The target is a putative RNA-binding protein containing a KH domain, possibly a ribosomal protein, from Archaeoglobales.

Target sequence: MRKSLPERISTINIGKNGLTENVIKEINFQLEKRGVVKVKLLRSFRESTGRDRKELAREVEKNINGRLVSLRGMVLTFVK

Starting nanobody, numbered sequentially along the chain: EVQLVESGGGLVQAGGSLRLSCAASGFTGEILARTWYRQAPGKEREWVAAISFNGGTNYADSVKGRFTISRDNSKNTVYLQMNSLKPEDTAVYYCNVVVEDSSGESLQYWGQGTQVTVSS

Modelled complex:
């Protein structure tokens, strides 16, 4: 078989409640399960912190068991 | 149909070099990242290197300075140049692509793998 089958990637939203313990756990669960996860920085989160997307991306990366490999718009892609 | 085909693996003595290729075809969406992983027998698959849609590169600490990821977008191909190879680099190396397809769905695809064996 030469055909590659797709696997769905979960996208976890971070809203106005921010990077909570439950959000961190869910991100880490998806990293463990799939090896990759997308994280979307919702407008409510960005506006509540006043930080730019690169600062927020670094903050998420520091709190999870993954590495940032893509930042496009407000969507981050992390790999385990 | 989507296909990822790895090539360039083989048997090499410690200190040697190999260049892996991963040719991609059949994608209709937007490629967000292209990644190399590896898996040794009895171990979990581990991330090795990634190149993002805008060309940014990232490496696992264990390969930084020895491996270089690069791409040729005209051929939809990503490369992994592996220098100063060590026996602990022995693994099946997998190409991975993260895409957003035309329907907006986020997907990852895996190649079949290419064996790299580094003898002491």
């Amino acid at each position: 078989m030469r055909k590659s089958l797709p696997e769905r990637i979960s996208t976890i939203n971070i809203g106005k409640n921010g990077l909570t313990e439950n959000v961190i756990k869910e991100i880490n669960f998806q990293l463990e399960k799939r090896g990759v996860v997308k994280v979307k920085l919702l407008r409510s989160f960005r506006e509540s912190t006043g930080r730019d997307r690169k600062e927020l991306a670094r903050e998420v990366e520091k709190n999870i068991n993954g590495r940032l490999v893509s930042l496009r718009g407000m969507v981050l892609t992390f790999v385990k | 149909e989507v296909q990822l085909v790895e090539s360039g693996g083989g048997l090499v003595q410690a200190g040697g070099s190999l260049r892996l290729s991963c040719a991609a075809s059949g994608f209709t969406g937007e490629i967000l990242a292209r990644t190399w992983y590896r898996q040794a027998p009895g171990k979990e698959r581990e991330w090795v290197a990634a190149i993002s849609f805008n060309g940014g590169t990232n490496y696992a600490d264990s390969v930084k300075g020895r491996f270089t990821i690069s791409r040729d977008n005209s051929k939809n191909t990503v490369y992994l140049q592996m220098n100063s190879l060590k026996p602990e680099d022995t693994a099946v190396y997998y190409c991975n692509v993260v895409v957003e397809d035309s329907s907006g769905e986020s997907l990852q695809y895996w190649g079949q793998g290419t064996q790299v064996t580094v003898s002491s």

All structures and binding outcomes here are computed predictions, not measurements.

Q: In the binder's CDR3, Y109 rests against target S4, L5 and P6. Does Y109N enhance binding?

A: No, predicted binding is essentially unaltered, so the starting design remains the template, the best design so far. Asparagine keeps only the P6 contact, suggesting that the ring's wider reach adds little.

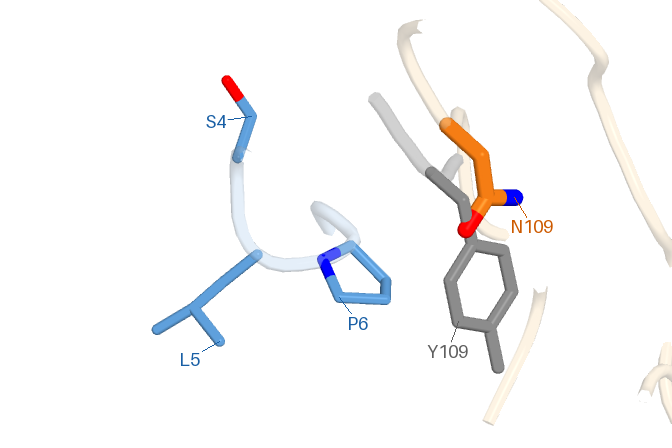
Y109N beside target S4, L5 and P6, with the old side chain gray, the new one orange and target residues blue. Throughout, dashed lines are the polar contacts of just the one model drawn; a bond that most other predictions lack is treated as absent in the text.

Q: Y109S removes the same ring from target S4, L5 and P6. Is this variant a poorer binder than the template?

A: No, it is modelled as equivalent, and the template stays. Serine only grazes P6. The ring again seems dispensable, though contacts gained elsewhere may compensate.

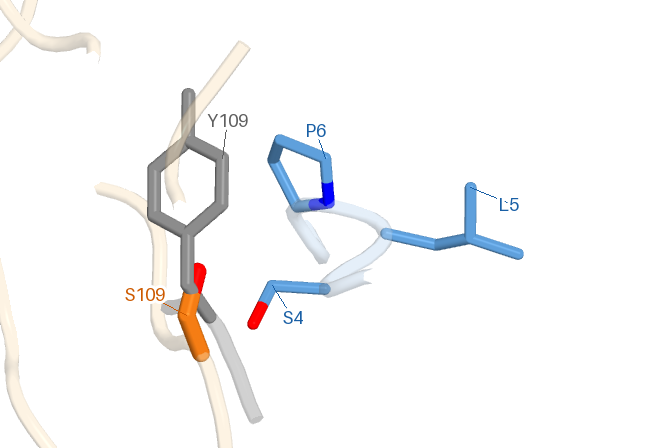
Y109S with target S4, L5 and P6.

Q: The backbone of Y59, in CDR2, hydrogen-bonds to target R67. Briefly, what is the expected effect of Y59E?

A: Essentially none is expected, and the edit is not kept. Glutamate loses that bond and only brushes R67, forming no salt bridge despite their opposite charges.

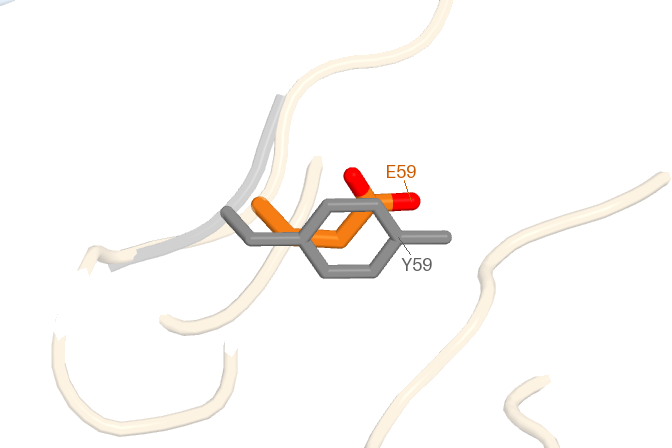
Y59E, with no target residue near enough to be drawn.

Q: S52, in CDR2, sits against target S70. If I can only afford edits that improve binding, does S52G qualify?

A: It qualifies; predicted binding goes up, and S52G joins the template. Glycine hardly touches target V69 and S70, but binder F53 and N54 gain hydrogen bonds to target S70 and the L71 backbone, respectively. Binder E100 also gains a salt bridge with target R72. Removing the side chain probably lets the loop settle more favorably.

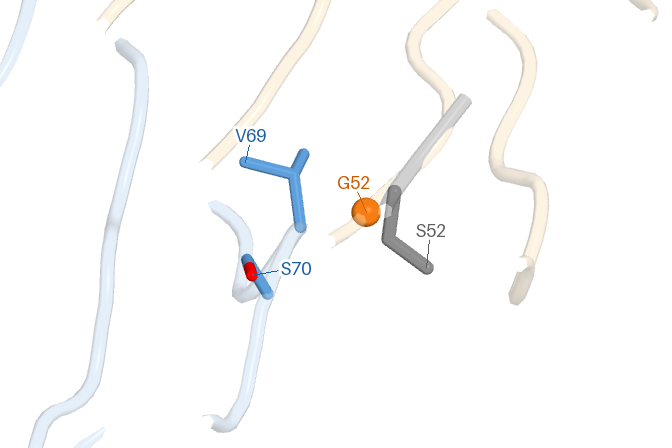
S52G with target V69 and S70.

Q: Binder F53 lies against target R72, and its backbone hydrogen-bonds to target S70. Does F53S enhance binding?

A: No, predicted binding is greatly diminished. Serine loses both interactions, and binder L32 also loses its bond to S70. The flat ring, a good partner for arginine, may brace the surrounding contacts.

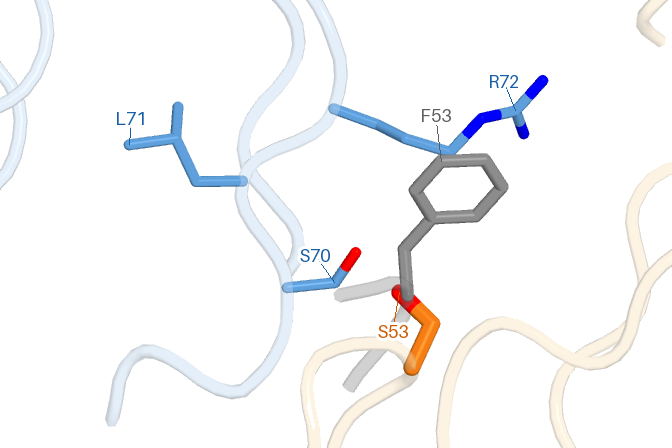
F53S with target S70, L71 and R72.

Q: Q108, in CDR3, hydrogen-bonds to target E7 through backbone and side chain, bonds to the target's R34 backbone and touches its I9. Does Q108Y make a poorer binder?

A: Yes, a far poorer one in the prediction. No reliable pose emerges, so the new contacts are unknown. A rigid ring may not fit where the slender amide does.

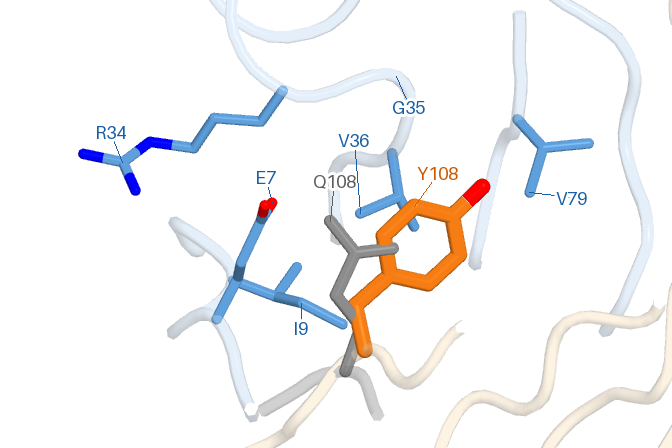
Q108Y with target E7, I9, R34 and V36.

Q: N58, in CDR2, hydrogen-bonds to the backbone of target L68. For my report, what should N58R do?

A: It is expected to enhance binding, and it joins S52G in the template. Arginine keeps the L68 bond and reaches target E61 to form a salt bridge, while binder G52 gains a backbone bond with target V69. Length and positive charge probably both help.

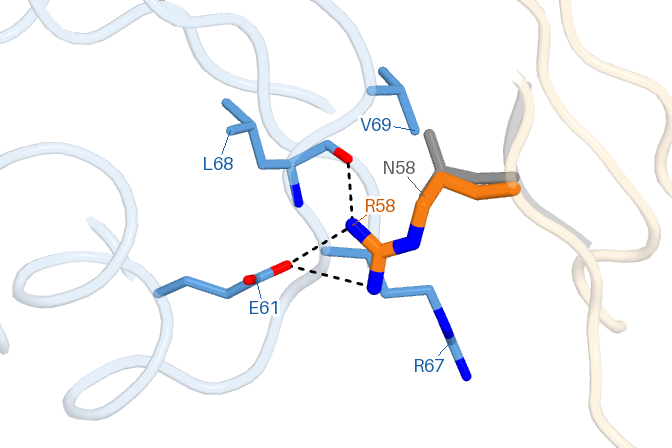
N58R with target E61, R67, L68 and V69.

Q: Binder F53 still meets target R72 and bonds to target S70. Does F53P earn a place in a budget reserved for improvements?

A: It doesn't; predicted binding drops sharply. Proline only skims target V69 and S70, and binder G52 and N54 lose their hydrogen bonds to the target. Lacking both an aromatic ring and a backbone NH, it probably cannot serve either of phenylalanine's roles.

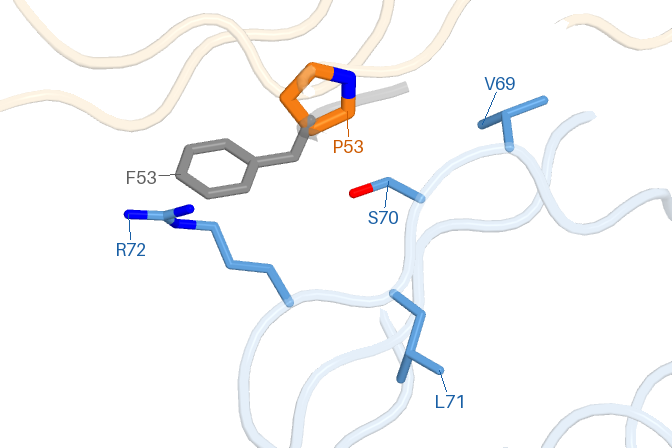
F53P with target V69, S70, L71 and R72.

Q: Binder Q108 bonds to target E7 and R34 and leans on target I9 and V36. Is binding enhanced by Q108S?

A: No, it is predicted to be diminished. Serine keeps the backbone bond with E7 and the I9 contact, but appears too short for the side-chain bond to E7 or for reaching R34 and V36.

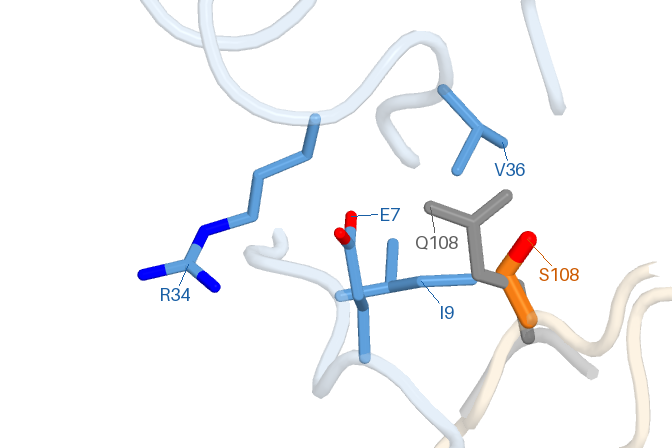
Q108S with target E7, I9, R34 and V36.

Q: V98, in CDR3, is just within reach of target I9, V36 and T77. Is the V98Y variant a poorer binder than the template?

A: Yes, it is modelled as much poorer. Tyrosine presses against those residues and target V79, but binder G52 loses its bond with target V69, and binder Q108 leaves V36. The added bulk may wedge more useful contacts apart.

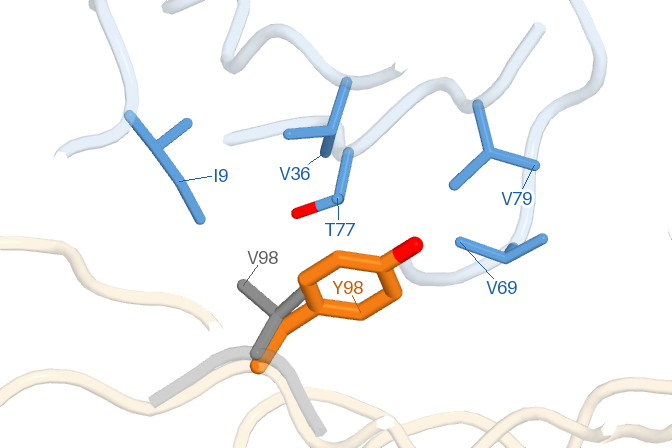
V98Y with target I9, V36, V69, T77 and V79.

Q: With N58R now in the template, F53S again replaces the residue that meets target S70 and R72. In short, what effect is expected?

A: It is expected to diminish binding greatly. Serine bonds to the backbone of target V69, but phenylalanine's contacts vanish, and binder L32 comes off target K38 and R72. The new bond seems a poor exchange.

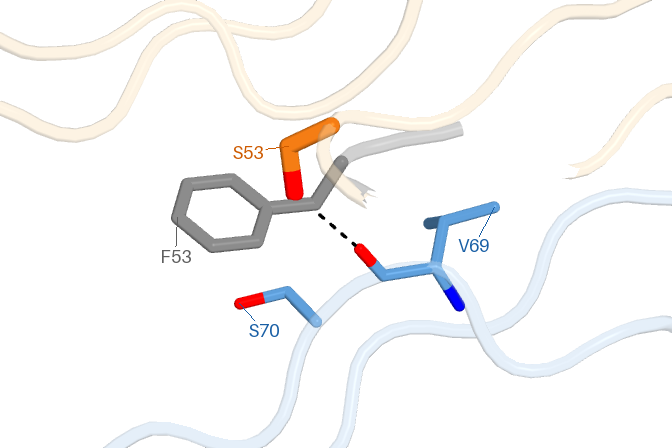
F53S with target V69 and S70, the old binder overlaid on the new pose.

Q: S106, in CDR3, pairs backbones with target I9 and hydrogen-bonds to target K38, nestling against both. Does S106V qualify as an improvement worth paying for?

A: It doesn't; computed binding goes down. The binder shifts, and valine touches target I9, K38 and T77 without those hydrogen bonds. A small hydroxyl probably suits the lysine better than a branched hydrocarbon does.

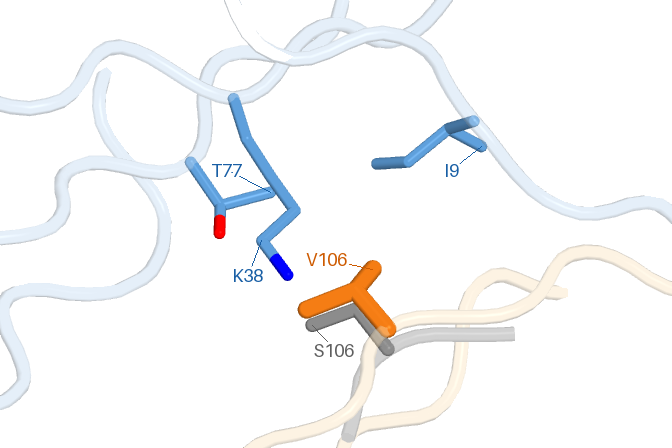
S106V with target I9, K38 and T77, the old binder overlaid on the new pose.

Q: F53V puts a smaller hydrophobic residue where the binder meets target S70 and R72. Is binding enhanced?

A: No, predicted binding is diminished. Valine makes only glancing contact with target S70, L71 and R72, and the backbone bond to S70 is gone. Hydrophobicity alone appears insufficient.

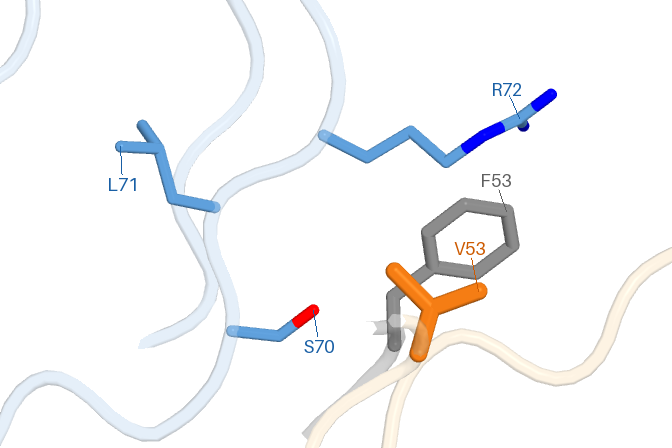
F53V with target S70, L71 and R72.

Q: E105, in CDR3, forms a salt bridge with target R8. Does E105N make a poorer binder?

A: No, an equivalent one is predicted, and the template stays. Asparagine hydrogen-bonds to R8, apparently an adequate substitute for the charge pair.

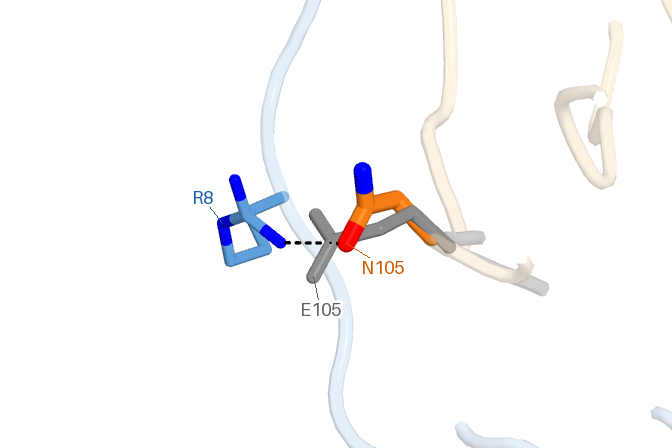
E105N with target R8.

Q: L107, in CDR3, rests on target P6 and R8. Could you give me a short forecast for L107Y?

A: It is expected to enhance binding, and it enters the template. Tyrosine keeps those contacts and adds target E7, while the backbone of binder G104 gains a bond to target K38. The broad ring probably covers this stretch more fully.

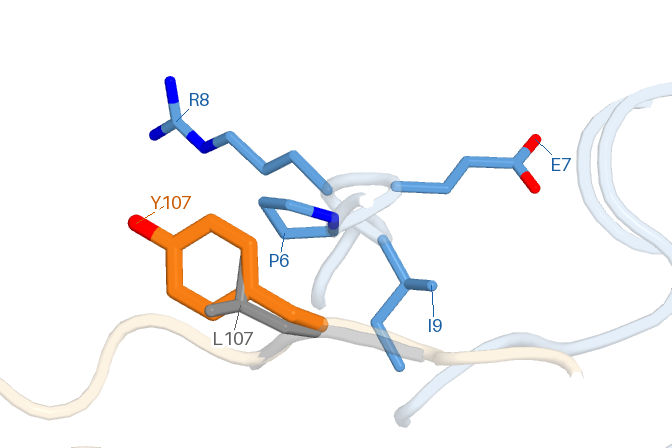
L107Y with target P6, E7, R8 and I9.

Q: Binder Q108 lies against target E7, I9 and V36, bonding to E7 and the target's R34 backbone. If I pay only for gains, does Q108R qualify?

A: It doesn't; predicted binding falls. Arginine keeps much of this network and adds a bond to the backbone of target G35, but loses the side-chain bond and packing with E7. Glutamine's fit to E7 may matter more than an opposite charge.

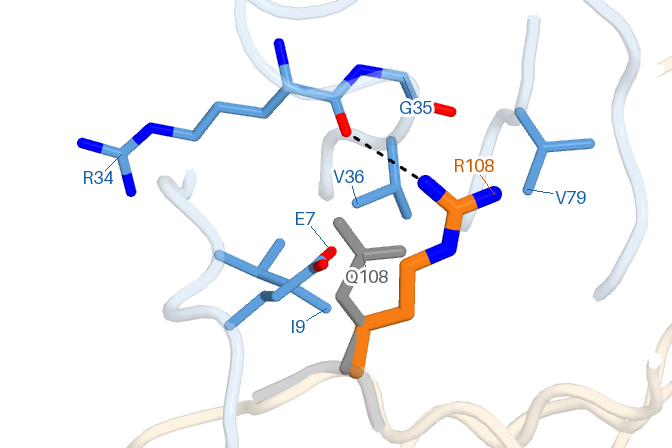
Q108R with target E7, I9, R34, G35 and V36.

Q: With Y107 in the template, binder E105 still pairs with target R8. Does E105N enhance binding in this setting?

A: No, modelled binding is essentially unaltered, and E105 stays. Asparagine both bonds to R8 and lies against it, again suggesting that a neutral polar partner is enough.

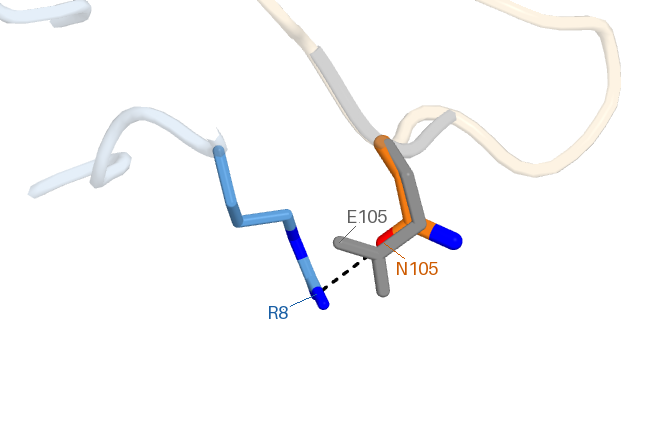
E105N beside target R8.

Q: On this template, Q108S shortens the side chain that meets target E7, I9, R34 and V36. Is the variant a poorer binder?

A: Yes, it is predicted to be poorer. Serine retains only the backbone bond with E7 and the I9 contact, and binder Y107 slips off E7. Insufficient reach is again the likely cause.

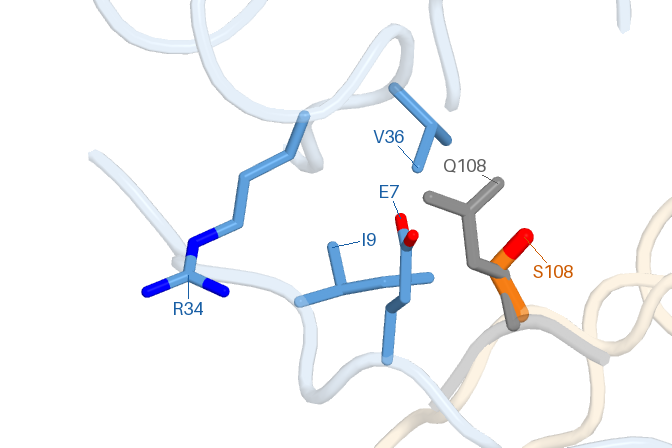
Q108S beside target E7, I9, R34 and V36.

Q: Binder F53 holds its ring against target R72 and bonds to target S70. For my report, what is the expected effect of F53L?

A: It is expected to diminish binding greatly. Leucine still contacts R72, but the S70 bond is lost, as is binder N54's bond to target L71. Every replacement tried here loses that S70 bond, so the ring may help position the backbone. The contacts do not explain why valine costs less than the others.

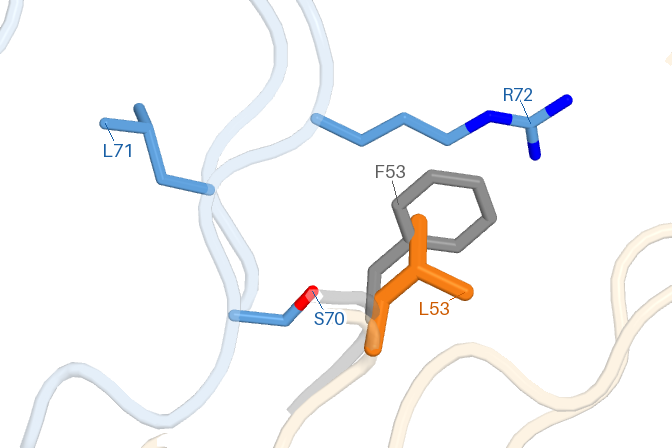
F53L with target S70, L71 and R72.

The best design overall carries S52G, N58R and L107Y. Its interface is modelled with confidence, and it is predicted to bind far better than the starting nanobody.

Final sequence: EVQLVESGGGLVQAGGSLRLSCAASGFTGEILARTWYRQAPGKEREWVAAIGFNGGTRYADSVKGRFTISRDNSKNTVYLQMNSLKPEDTAVYYCNVVVEDSSGESYQYWGQGTQVTVSS

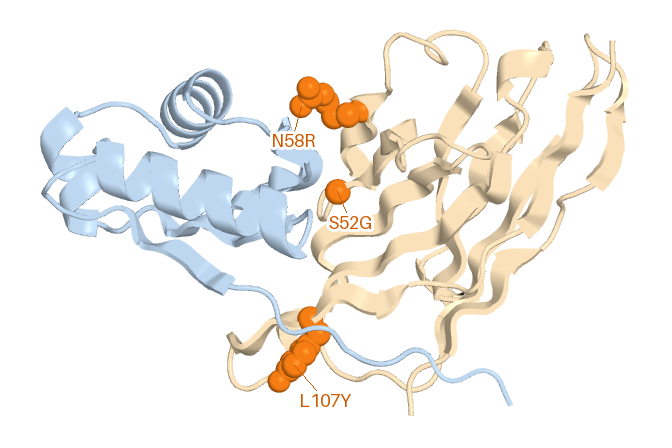
The whole final complex, with the target pale blue, the binder pale orange and side chains that differ from the start as orange spheres.

Q: What does this target want from a binder?

A: The predictions favor a CDR2 fitted closely to the target strand from L68 to R72. That means glycine at binder position 52, phenylalanine at 53 against target R72, and a long, positive arginine at 58 reaching target E61.

Along target P6 to I9, they favor a CDR3 with a small hydrogen-bonding serine at 106, a broad tyrosine at 107 and glutamine at 108, whose amide links target E7 and R34. Binder positions 59, 105 and 109 tolerate the polar replacements tried, without predicted gain.

The predictions argue against replacing binder F53 or Q108, putting valine at 106, or crowding position 98 with a large ring. Extra contact seems to help when the main hydrogen bonds around it survive.